# Reading mutations in a minibinder against LptB

The target is LptB, the lipopolysaccharide export system ATP-binding protein, from an unclassified Hydrogenobaculum.

Target sequence: MIEVLNISKSIKNNPIISNVSLQIHPGEIIGLMGPNGAGKTTIFNAISGFIKVDKGTIKIDGQEVTHYPPYKRARFGLSFLPQEHSLFEEITAWDNILMFADFIYKNKKDAQDISEELLQSFGLLEHKDKKAGELSGGMKRKLEVARCLLIKPSYIMLDEPFAGVDPVAISDIKKMLLDLKEKNIGILITDHNVFELLRLIDRGYIINHGSVLAEGTPKDLLKNEKVREVYIGYEIEL

Starting binder sequence: MTKKEYFKLLDKVNDFDYEGARNRAIVAIALIFAYLAAADDIKVPKKSVKLLRKLIKKRVSKEQFKYDDPIFKYLSQ

The predicted pose of the binder on its target:
């Protein structure tokens, strides 16, 4: 599992997160929820290694990675999908996958085979020669997830993957995440839309003012009065 | 440059401003792949090294590219 133990981060003496603890288990989809500015992206970047924590510990499968750069954490099976567009739009869907596969796989045949397999499994093979900028928002998101899989991760973190994606494509992305969960991949997903996330996740963390307000199943979170008053504001039926 | 010399340099650059690189999400991700290739001794096809270098150079300042370019020089050896 990924273990985050009492991490804290301040920027110019302004606390952004304080004593945050969470766990990501293999074969689980874990939600990280909270209002904009609550500290979700800071937690994401702390786990990925893009931000150095001031205090606390981060472990991946028992290995302490707290001081490791992002590429070393990737070697322990962590893949990361940022909220912002992360494709080279001026090159093809094929080149966006194959170019990166060449950095992971030692022989040309393996790099080509895995690239073709990933595009096929995400319904992108027929679009391989389109520039990535010509793909729909949902197809771009699928291509980004396919790239995450090149390193054969044990864990994937997704930062607001449904933002700017139409409802049909959101449904496809959810099915893809469920398939990854069935392959025993641990998933951390953030979003500010609690409704969409509560229908997908196994467990969640509500972040407010840089701290964990609540943790539990979707059912537990919906029953939590602090969560309802601060974040949701309404009773939600699942 | 030897692998030992490169990783000694990388440790010094480890305090590099990853927050600046994160503001260009594709650059941050791309550099992870480049560092993985170096760490795992992948002989990356020269075409792919040149393509990635060109794509990153377009997206970062000249000052930031000074920190990024050594990995591409290493992989091109």

Every structure and outcome here is a computed prediction, untested by experiment.

## p.Ala21Pro + p.Ile29Thr + p.Ala34Met

In the binder's second helix, Ala21 has no steady partner, Ile29 touches target Pro82 and Arg147, and Ala34 touches target Phe103. What does replacing them do?

The mutant is a better predicted binder and becomes the baseline. Pro21 meets target Glu84, Thr29 keeps only Arg147, and Met34 grazes Phe103. Binder Asp11 also gains hydrogen bonds to target Tyr71. These may help, but no single mutation can be credited.

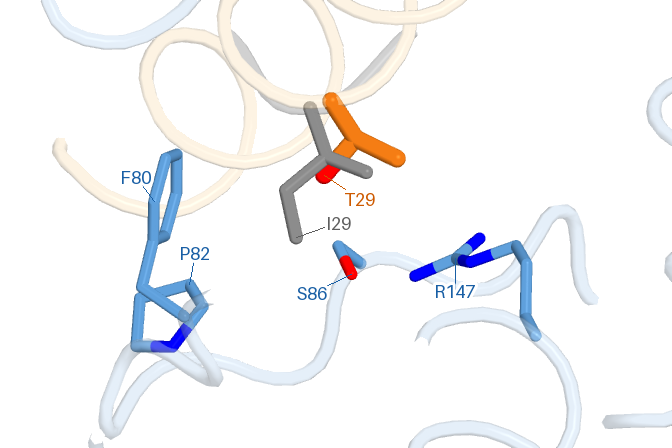
Position 29 in p.Ile29Thr, old side chain gray and new orange, with target Phe80, Pro82, Ser86 and Arg147 in blue. The close-ups each come from a single predicted structure, whose polar contacts are dashed; the description keeps to bonds found in a majority of the models.

## p.Phe7Leu + p.Ala28Ile + p.Phe33Leu + p.Leu51Tyr

Binder Phe33 sits among target Phe100, Phe103, Ile104, Arg147, Leu150 and Ile151, while Ala28 touches target Phe50. How does this mutant compare?

It is a far poorer predicted binder, so the baseline stays. Ile28 adds target Pro70 and Phe80, but Leu33 loses Arg147, Leu150 and Ile151. Leucine probably underfills this largely hydrophobic pocket.

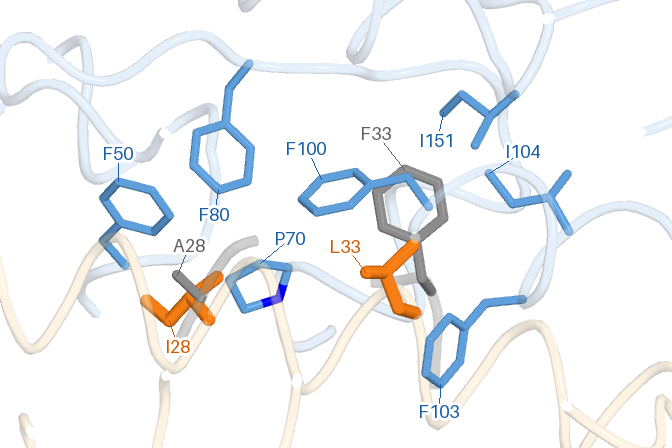
p.Phe33Leu and p.Ala28Ile beside target Phe50, Phe80, Phe100 and Phe103.

## p.Asp11Glu + p.Ile32Trp + p.Phe33Leu + p.Arg59Asn

Besides Phe33, this alters binder Asp11, bonded to target Tyr71 and Lys72; Ile32, touching Tyr71, Ala74, Phe80 and Ile151; and Arg59, touching Phe88 and Glu90. What follows?

The result is a much poorer predicted binder and is dropped. Glu11 and Asn59 hold no steady contacts, Trp32 trades Phe80 for Pro70, and Leu33 again reaches only half its pocket. Several losses plausibly add up.

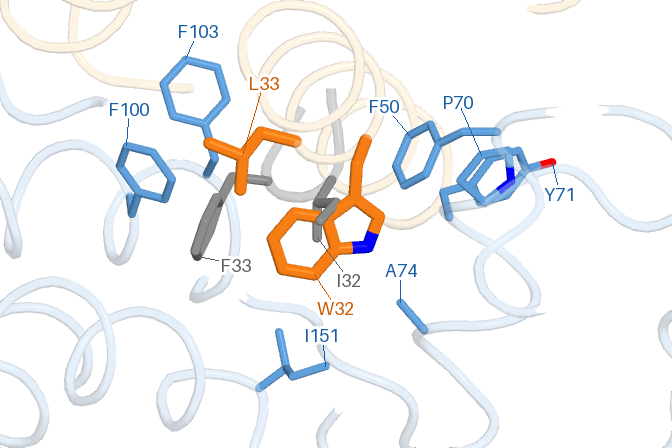
p.Phe33Leu and p.Ile32Trp near target Pro70, Tyr71, Phe100 and Phe103.

## p.Ala28Ser + p.Ala38Lys + p.Arg59Tyr + p.Asp68Phe

Binder Arg59, in the third helix, lies against target Phe88 and forms a salt bridge with Glu90. Ala28 touches target Phe50; the other two lack steady partners. How does the mutant fare?

A better predicted binder results and becomes the baseline. Tyr59 keeps Phe88 and hydrogen-bonds to Glu90, suggesting that a ring with a hydroxyl suits both. Ser28 retains Phe50, and binder Thr29 gains a hydrogen bond to target Ser86. The individual contributions remain unresolved.

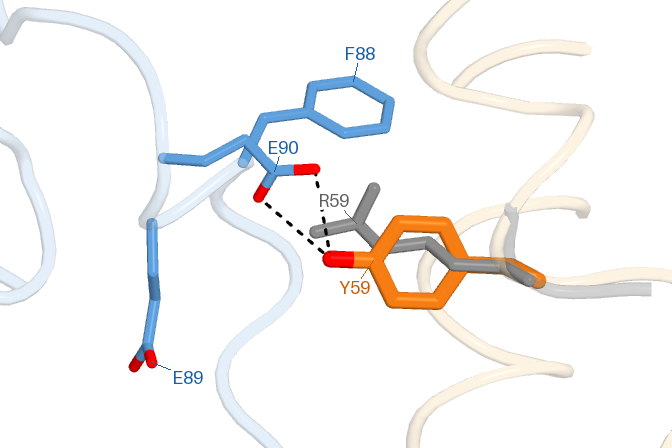
p.Arg59Tyr with target Phe88, Glu89 and Glu90.

## p.Ser28Met + p.Ala30Leu + p.Tyr35Met + p.Tyr59Asn

Binder Tyr35 rests on target Tyr71 and Lys72, Ala30 grazes Phe100, and Tyr59 engages Phe88 and Glu90. What happens when they change along with Ser28?

This is a poorer predicted binder, and the baseline stands. Met28 adds target Phe80 and Leu30 adds Phe88, but Met35 loses Lys72 and Asn59 loses both partners. The extra hydrophobic contact apparently cannot replace the tyrosines.

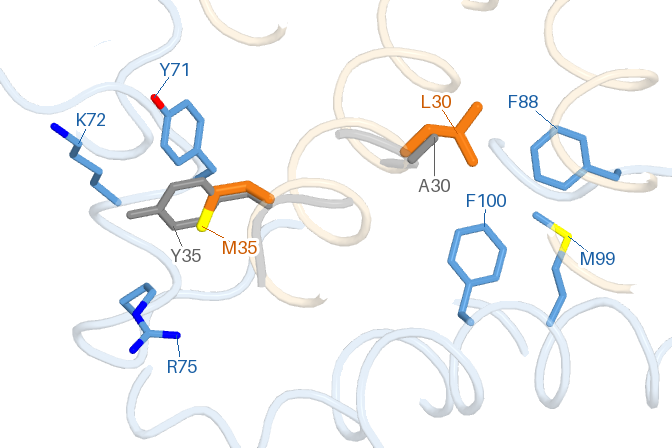
p.Tyr35Met and p.Ala30Leu near target Tyr71, Lys72, Phe88 and Phe100.

## p.Ile26Phe + p.Leu31Ile + p.Asp40Tyr + p.Ser48Phe

Binder Asp40, in a loop, pairs with target Arg75, and Ser48 hydrogen-bonds to target Asp102. Ile26 touches target Ser86 and Phe88. What do aromatic rings do here?

They come with a poorer predicted binder, which is set aside. Tyr40 touches target Ile104 instead, and Phe48 adds Leu98 but cannot supply the hydrogen bond. Binder Arg22 also loses its bonds to the target backbone. The missing polar interactions may explain the decline.

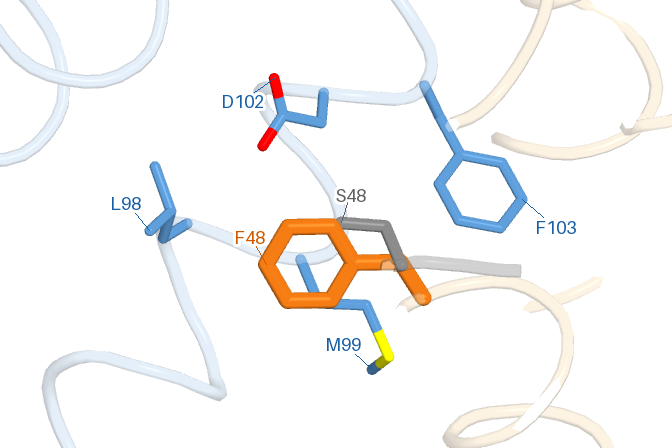
p.Ser48Phe with target Leu98, Met99, Asp102 and Phe103.

## p.Leu10Arg + p.Ala30Val + p.Tyr35Leu + p.Leu55Thr

Binder Leu10 and Tyr35 both touch target Tyr71, while Leu55 covers Phe88, Glu90, Ile91 and Met99. Which way does this mutant go?

It is a far poorer predicted binder and is not kept. Arg10 hydrogen-bonds to Tyr71, Leu35 loses target Lys72, and Thr55 loses Met99. Binder Asp11 gives up its bonds to Tyr71 and Lys72, so disruption of that patch is one plausible cause.

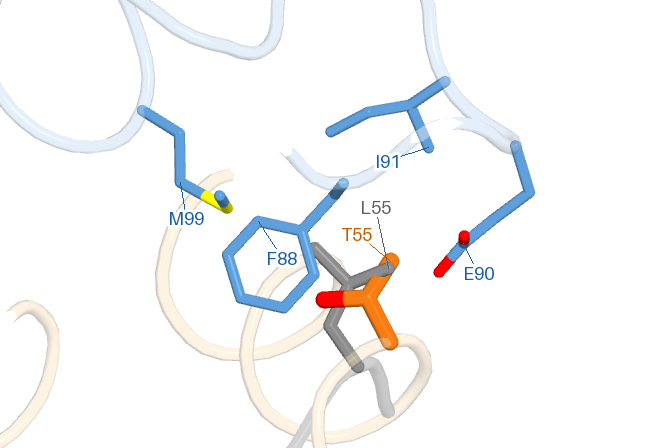
p.Leu55Thr with target Phe88, Glu90, Ile91 and Met99.

## p.Arg24Lys + p.Thr29Gln + p.Ile32Pro + p.Ile42Val

Binder Thr29 meets target Ser86 and Arg147, Ile32 meets Tyr71, Phe80 and Ile151, and loop residue Ile42 meets Phe103, Ile104 and Lys106. What is the net effect?

The mutant is a comparable predicted binder, leaving the baseline unchanged. Val42 keeps all three partners. Pro32 retains only Tyr71, while Gln29 hydrogen-bonds to Arg147 and the Phe80 backbone, perhaps offsetting that loss.

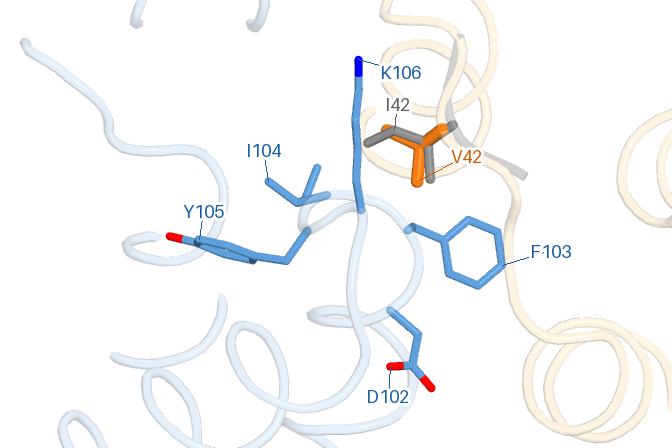
p.Ile42Val beside target Phe103, Ile104 and Lys106.

## p.Leu10Ile + p.Ile42Leu + p.Leu55Glu

Binder Leu10 touches target Tyr71, Ile42 lies along Phe103, Ile104 and Lys106, and Leu55 spans Phe88, Glu90, Ile91 and Met99. How do two isomer swaps and an added charge fare?

They yield about as good a predicted binder, and the baseline remains. Ile10 keeps Tyr71 and Leu42 adds target Tyr105. Glu55 retains only Phe88 and Ile91, suggesting that contact with Met99 from this position is dispensable.

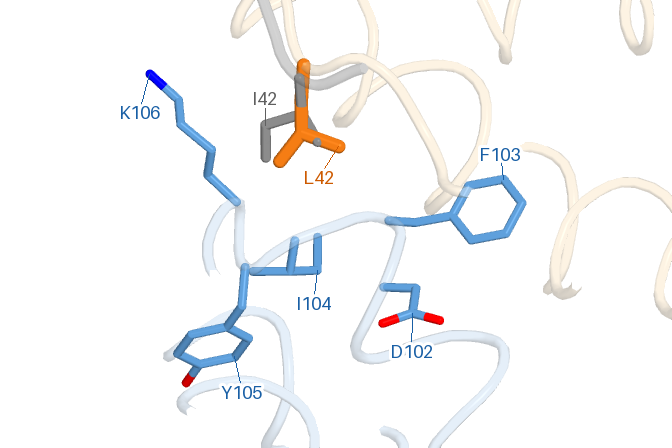
p.Ile42Leu beside target Phe103, Ile104, Tyr105 and Lys106.

## p.Pro21Arg + p.Leu31Met + p.Ala37Trp + p.Leu52Phe

Binder Pro21 touches target Glu84, Ala37 faces Phe103, and Leu52 nestles among Phe88, Met99, Phe100 and Phe103. What comes of larger side chains?

This mutant is a much poorer predicted binder and is discarded. Arg21 forms a salt bridge with Glu84, but Trp37 gains no partner and Phe52 loses Phe100. Crowding around Phe103 is possible, though the contacts do not explain so large a drop.

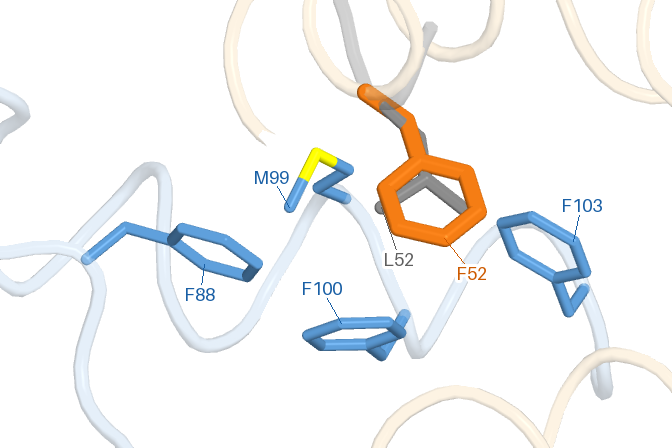
p.Leu52Phe among target Phe88, Met99, Phe100 and Phe103.

## p.Ala25Glu + p.Ala39Pro + p.Tyr59Lys

Binder Ala25 touches target Pro82, Ala39 touches Arg75, and Tyr59 engages Phe88 and Glu90. How does this trio of mutations perform?

It gives a poorer predicted binder, so the baseline holds. Glu25 and Pro39 keep their partners. Lys59 pairs with Glu90 but leaves Phe88, and binder Lys58 loses its own salt bridge to Glu90. Charge alone seems insufficient at position 59.

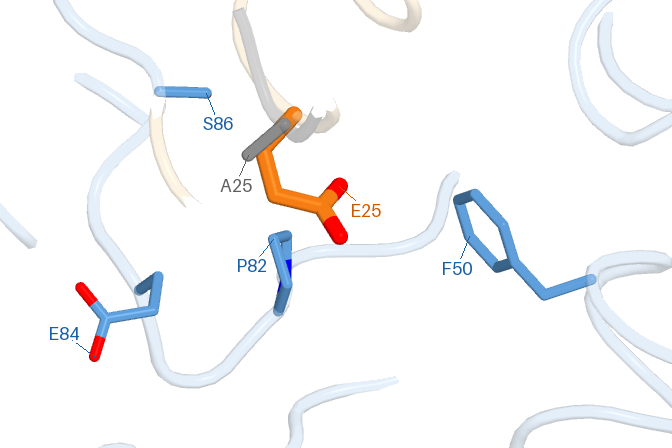
p.Ala25Glu near target Phe50, Pro82, Glu84 and Ser86.

## p.Ser28Tyr + p.Leu31Val + p.Ile32Arg + p.Leu52Lys

Binder Ile32 touches target Tyr71, Phe80 and Ile151, Leu52 touches Phe88, Met99, Phe100 and Phe103, and Ser28 touches Phe50. What happens as positive charges arrive?

The mutant is a poorer predicted binder and goes no further. Tyr28 adds target Pro70 and Phe80. Arg32 loses Phe80 and Ile151, while Lys52 pairs with target Asp102 but leaves Phe88 and Phe100. Charges probably suit these hydrophobic sites badly.

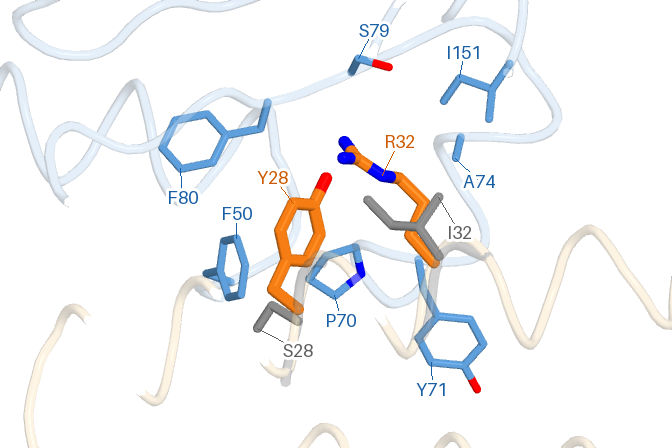
p.Ile32Arg and p.Ser28Tyr near target Phe50, Pro70, Tyr71 and Phe80.

## p.Leu10Phe + p.Arg22Lys + p.Leu31Phe + p.Asp41Ile

Binder Arg22 hydrogen-bonds to the backbone of target His85 and Leu87 and pairs with Glu89. Leu10 and Leu31 touch target Tyr71. How does the mutant compare?

A poorer predicted binder emerges, and the baseline is retained. Both phenylalanines keep Tyr71, but Lys22 only brushes the target loop. Arginine's branched tip can donate several hydrogen bonds across a wider span, which lysine probably cannot match.

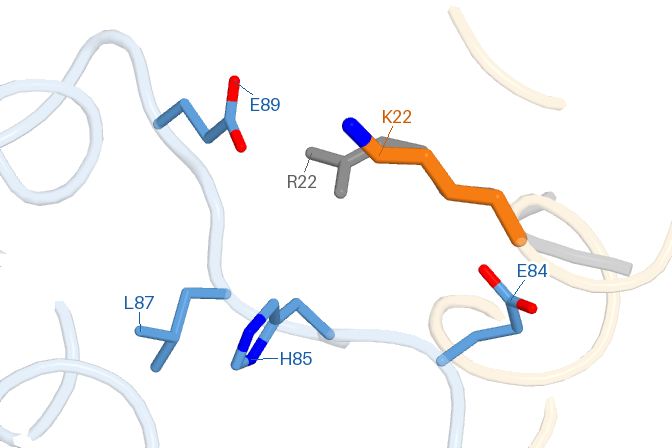
p.Arg22Lys with target Glu84, His85, Leu87 and Glu89.

## p.Leu10Phe + p.Ala37Glu + p.Asp40Glu

Binder Leu10 touches target Tyr71, Ala37 faces Phe103, and Asp40 pairs with Arg75. What do a ring and two glutamates bring?

They make a poorer predicted binder, which is not carried forward. Phe10 keeps Tyr71 and adds a backbone hydrogen bond, but neither glutamate finds a steady partner. Charge may be unwelcome beside Phe103, and the Arg75 salt bridge may depend on side-chain length.

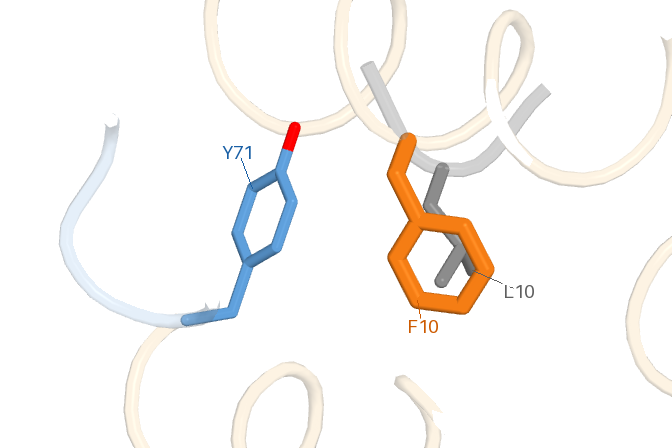
p.Leu10Phe against target Tyr71.

## p.Leu31Met + p.Phe33Tyr + p.Ala39Leu

Binder Phe33 fills the target pocket running from Phe100 to Ile151, Leu31 touches Tyr71, and Ala39 touches Arg75. What changes when the ring gains a hydroxyl?

This is a similar predicted binder, so the baseline continues. Tyr33 keeps the hydrophobic partners and hydrogen-bonds to the backbone of target Arg147, while Met31 and Leu39 keep their contacts. The pocket appears to accept either ring.

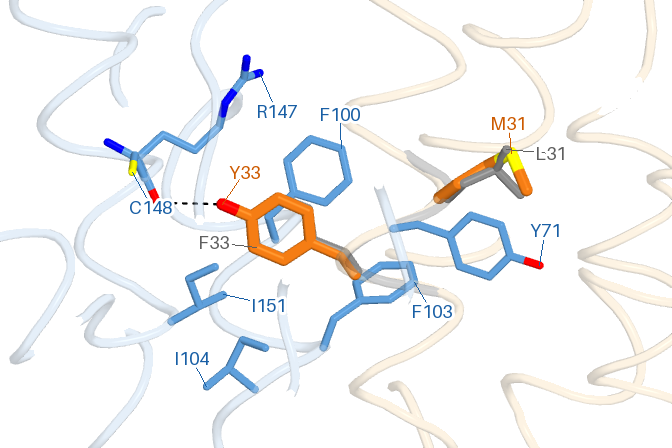
p.Phe33Tyr and p.Leu31Met near target Tyr71, Phe100, Arg147 and Ile151.

## p.Arg22Ser + p.Phe33Glu + p.Val44Met

Binder Arg22 grips target His85, Leu87 and Glu89, Phe33 occupies its pocket, and Val44 touches target Phe103. What is the outcome?

The mutant is a far poorer predicted binder and is dropped. Met44 adds target Asp102, but Ser22 only skims the loop, and Glu33 loses target Arg147, Leu150 and Ile151. Losing two anchors while placing a charge among hydrophobic residues is the likely cause.

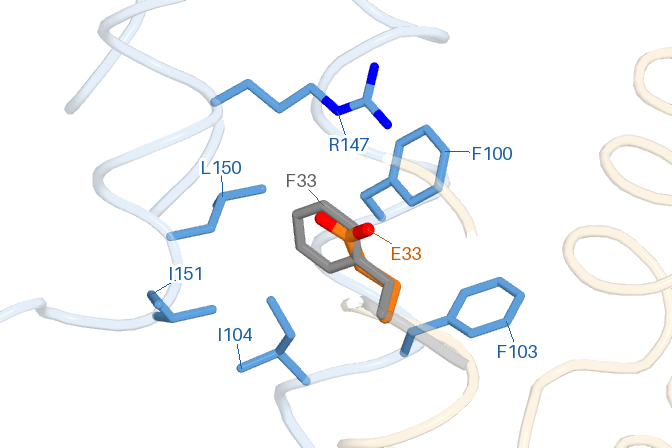
p.Phe33Glu with target Phe100, Phe103, Ile104, Arg147, Leu150 and Ile151.

## p.Leu10Val + p.Met34Leu + p.Leu52Met

Binder Leu10 touches target Tyr71, Met34 grazes Phe103, and Leu52 sits among Phe88, Met99, Phe100 and Phe103. Do these hydrophobic exchanges matter?

The mutant is roughly as good a predicted binder and does not replace the baseline. Val10 keeps Tyr71, Leu34 rests against Phe103, and Met52 retains all four partners, probably because flexible methionine fits where leucine did.

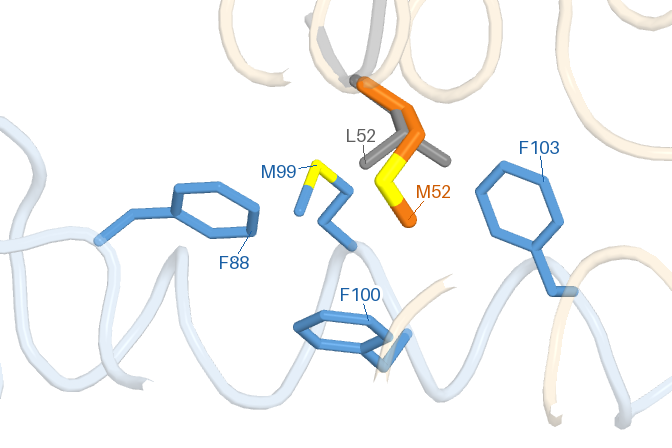
p.Leu52Met among target Phe88, Met99, Phe100 and Phe103.

## What LptB wants from a binder

The best design carries p.Ala21Pro + p.Ala28Ser + p.Ile29Thr + p.Ala34Met + p.Ala38Lys + p.Arg59Tyr + p.Asp68Phe. It is a far better predicted binder than the start, with a confidently modelled interface.

Final binder sequence: MTKKEYFKLLDKVNDFDYEGPRNRAIVSTALIFMYLAKADDIKVPKKSVKLLRKLIKKYVSKEQFKYFDPIFKYLSQ

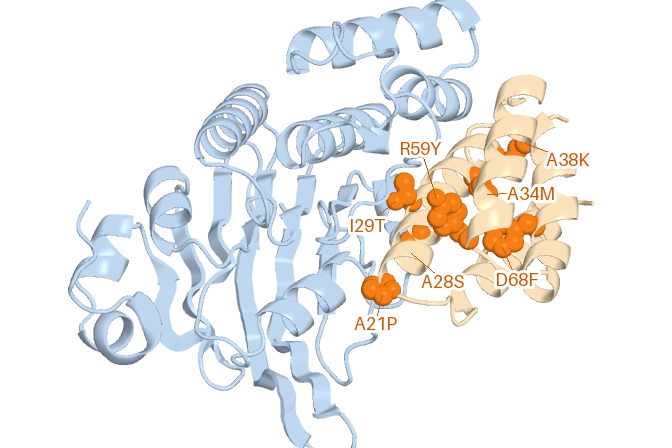
The final complex, target pale blue and binder pale orange, with side chains that differ from the start as orange spheres.

Since mutations always came in groups, preferences at single positions are inferences. The predictions favor an aromatic ring at binder position 33, reaching target Leu150 and Ile151, and leucine or methionine at 52, against target Phe88, Met99, Phe100 and Phe103. Aliphatic side chains suit binder positions 10, 32 and 42, and small ones suit 28, 30 and 37.

Around this core, they favor binder Asp11 and Tyr35 at target Tyr71 and Lys72, Arg22 at the target's His85 to Glu89 loop, Asp40 at target Arg75, Ser48 at target Asp102, and Tyr59 across target Phe88 and Glu90.

They disfavor losing the ring at binder position 33, placing charges at 32, 33, 37 or 52, and adding bulk at 28, 37 or 52. Even charge-preserving swaps at 11, 22 and 40 lose their polar bonds, so shape appears to matter as well as charge.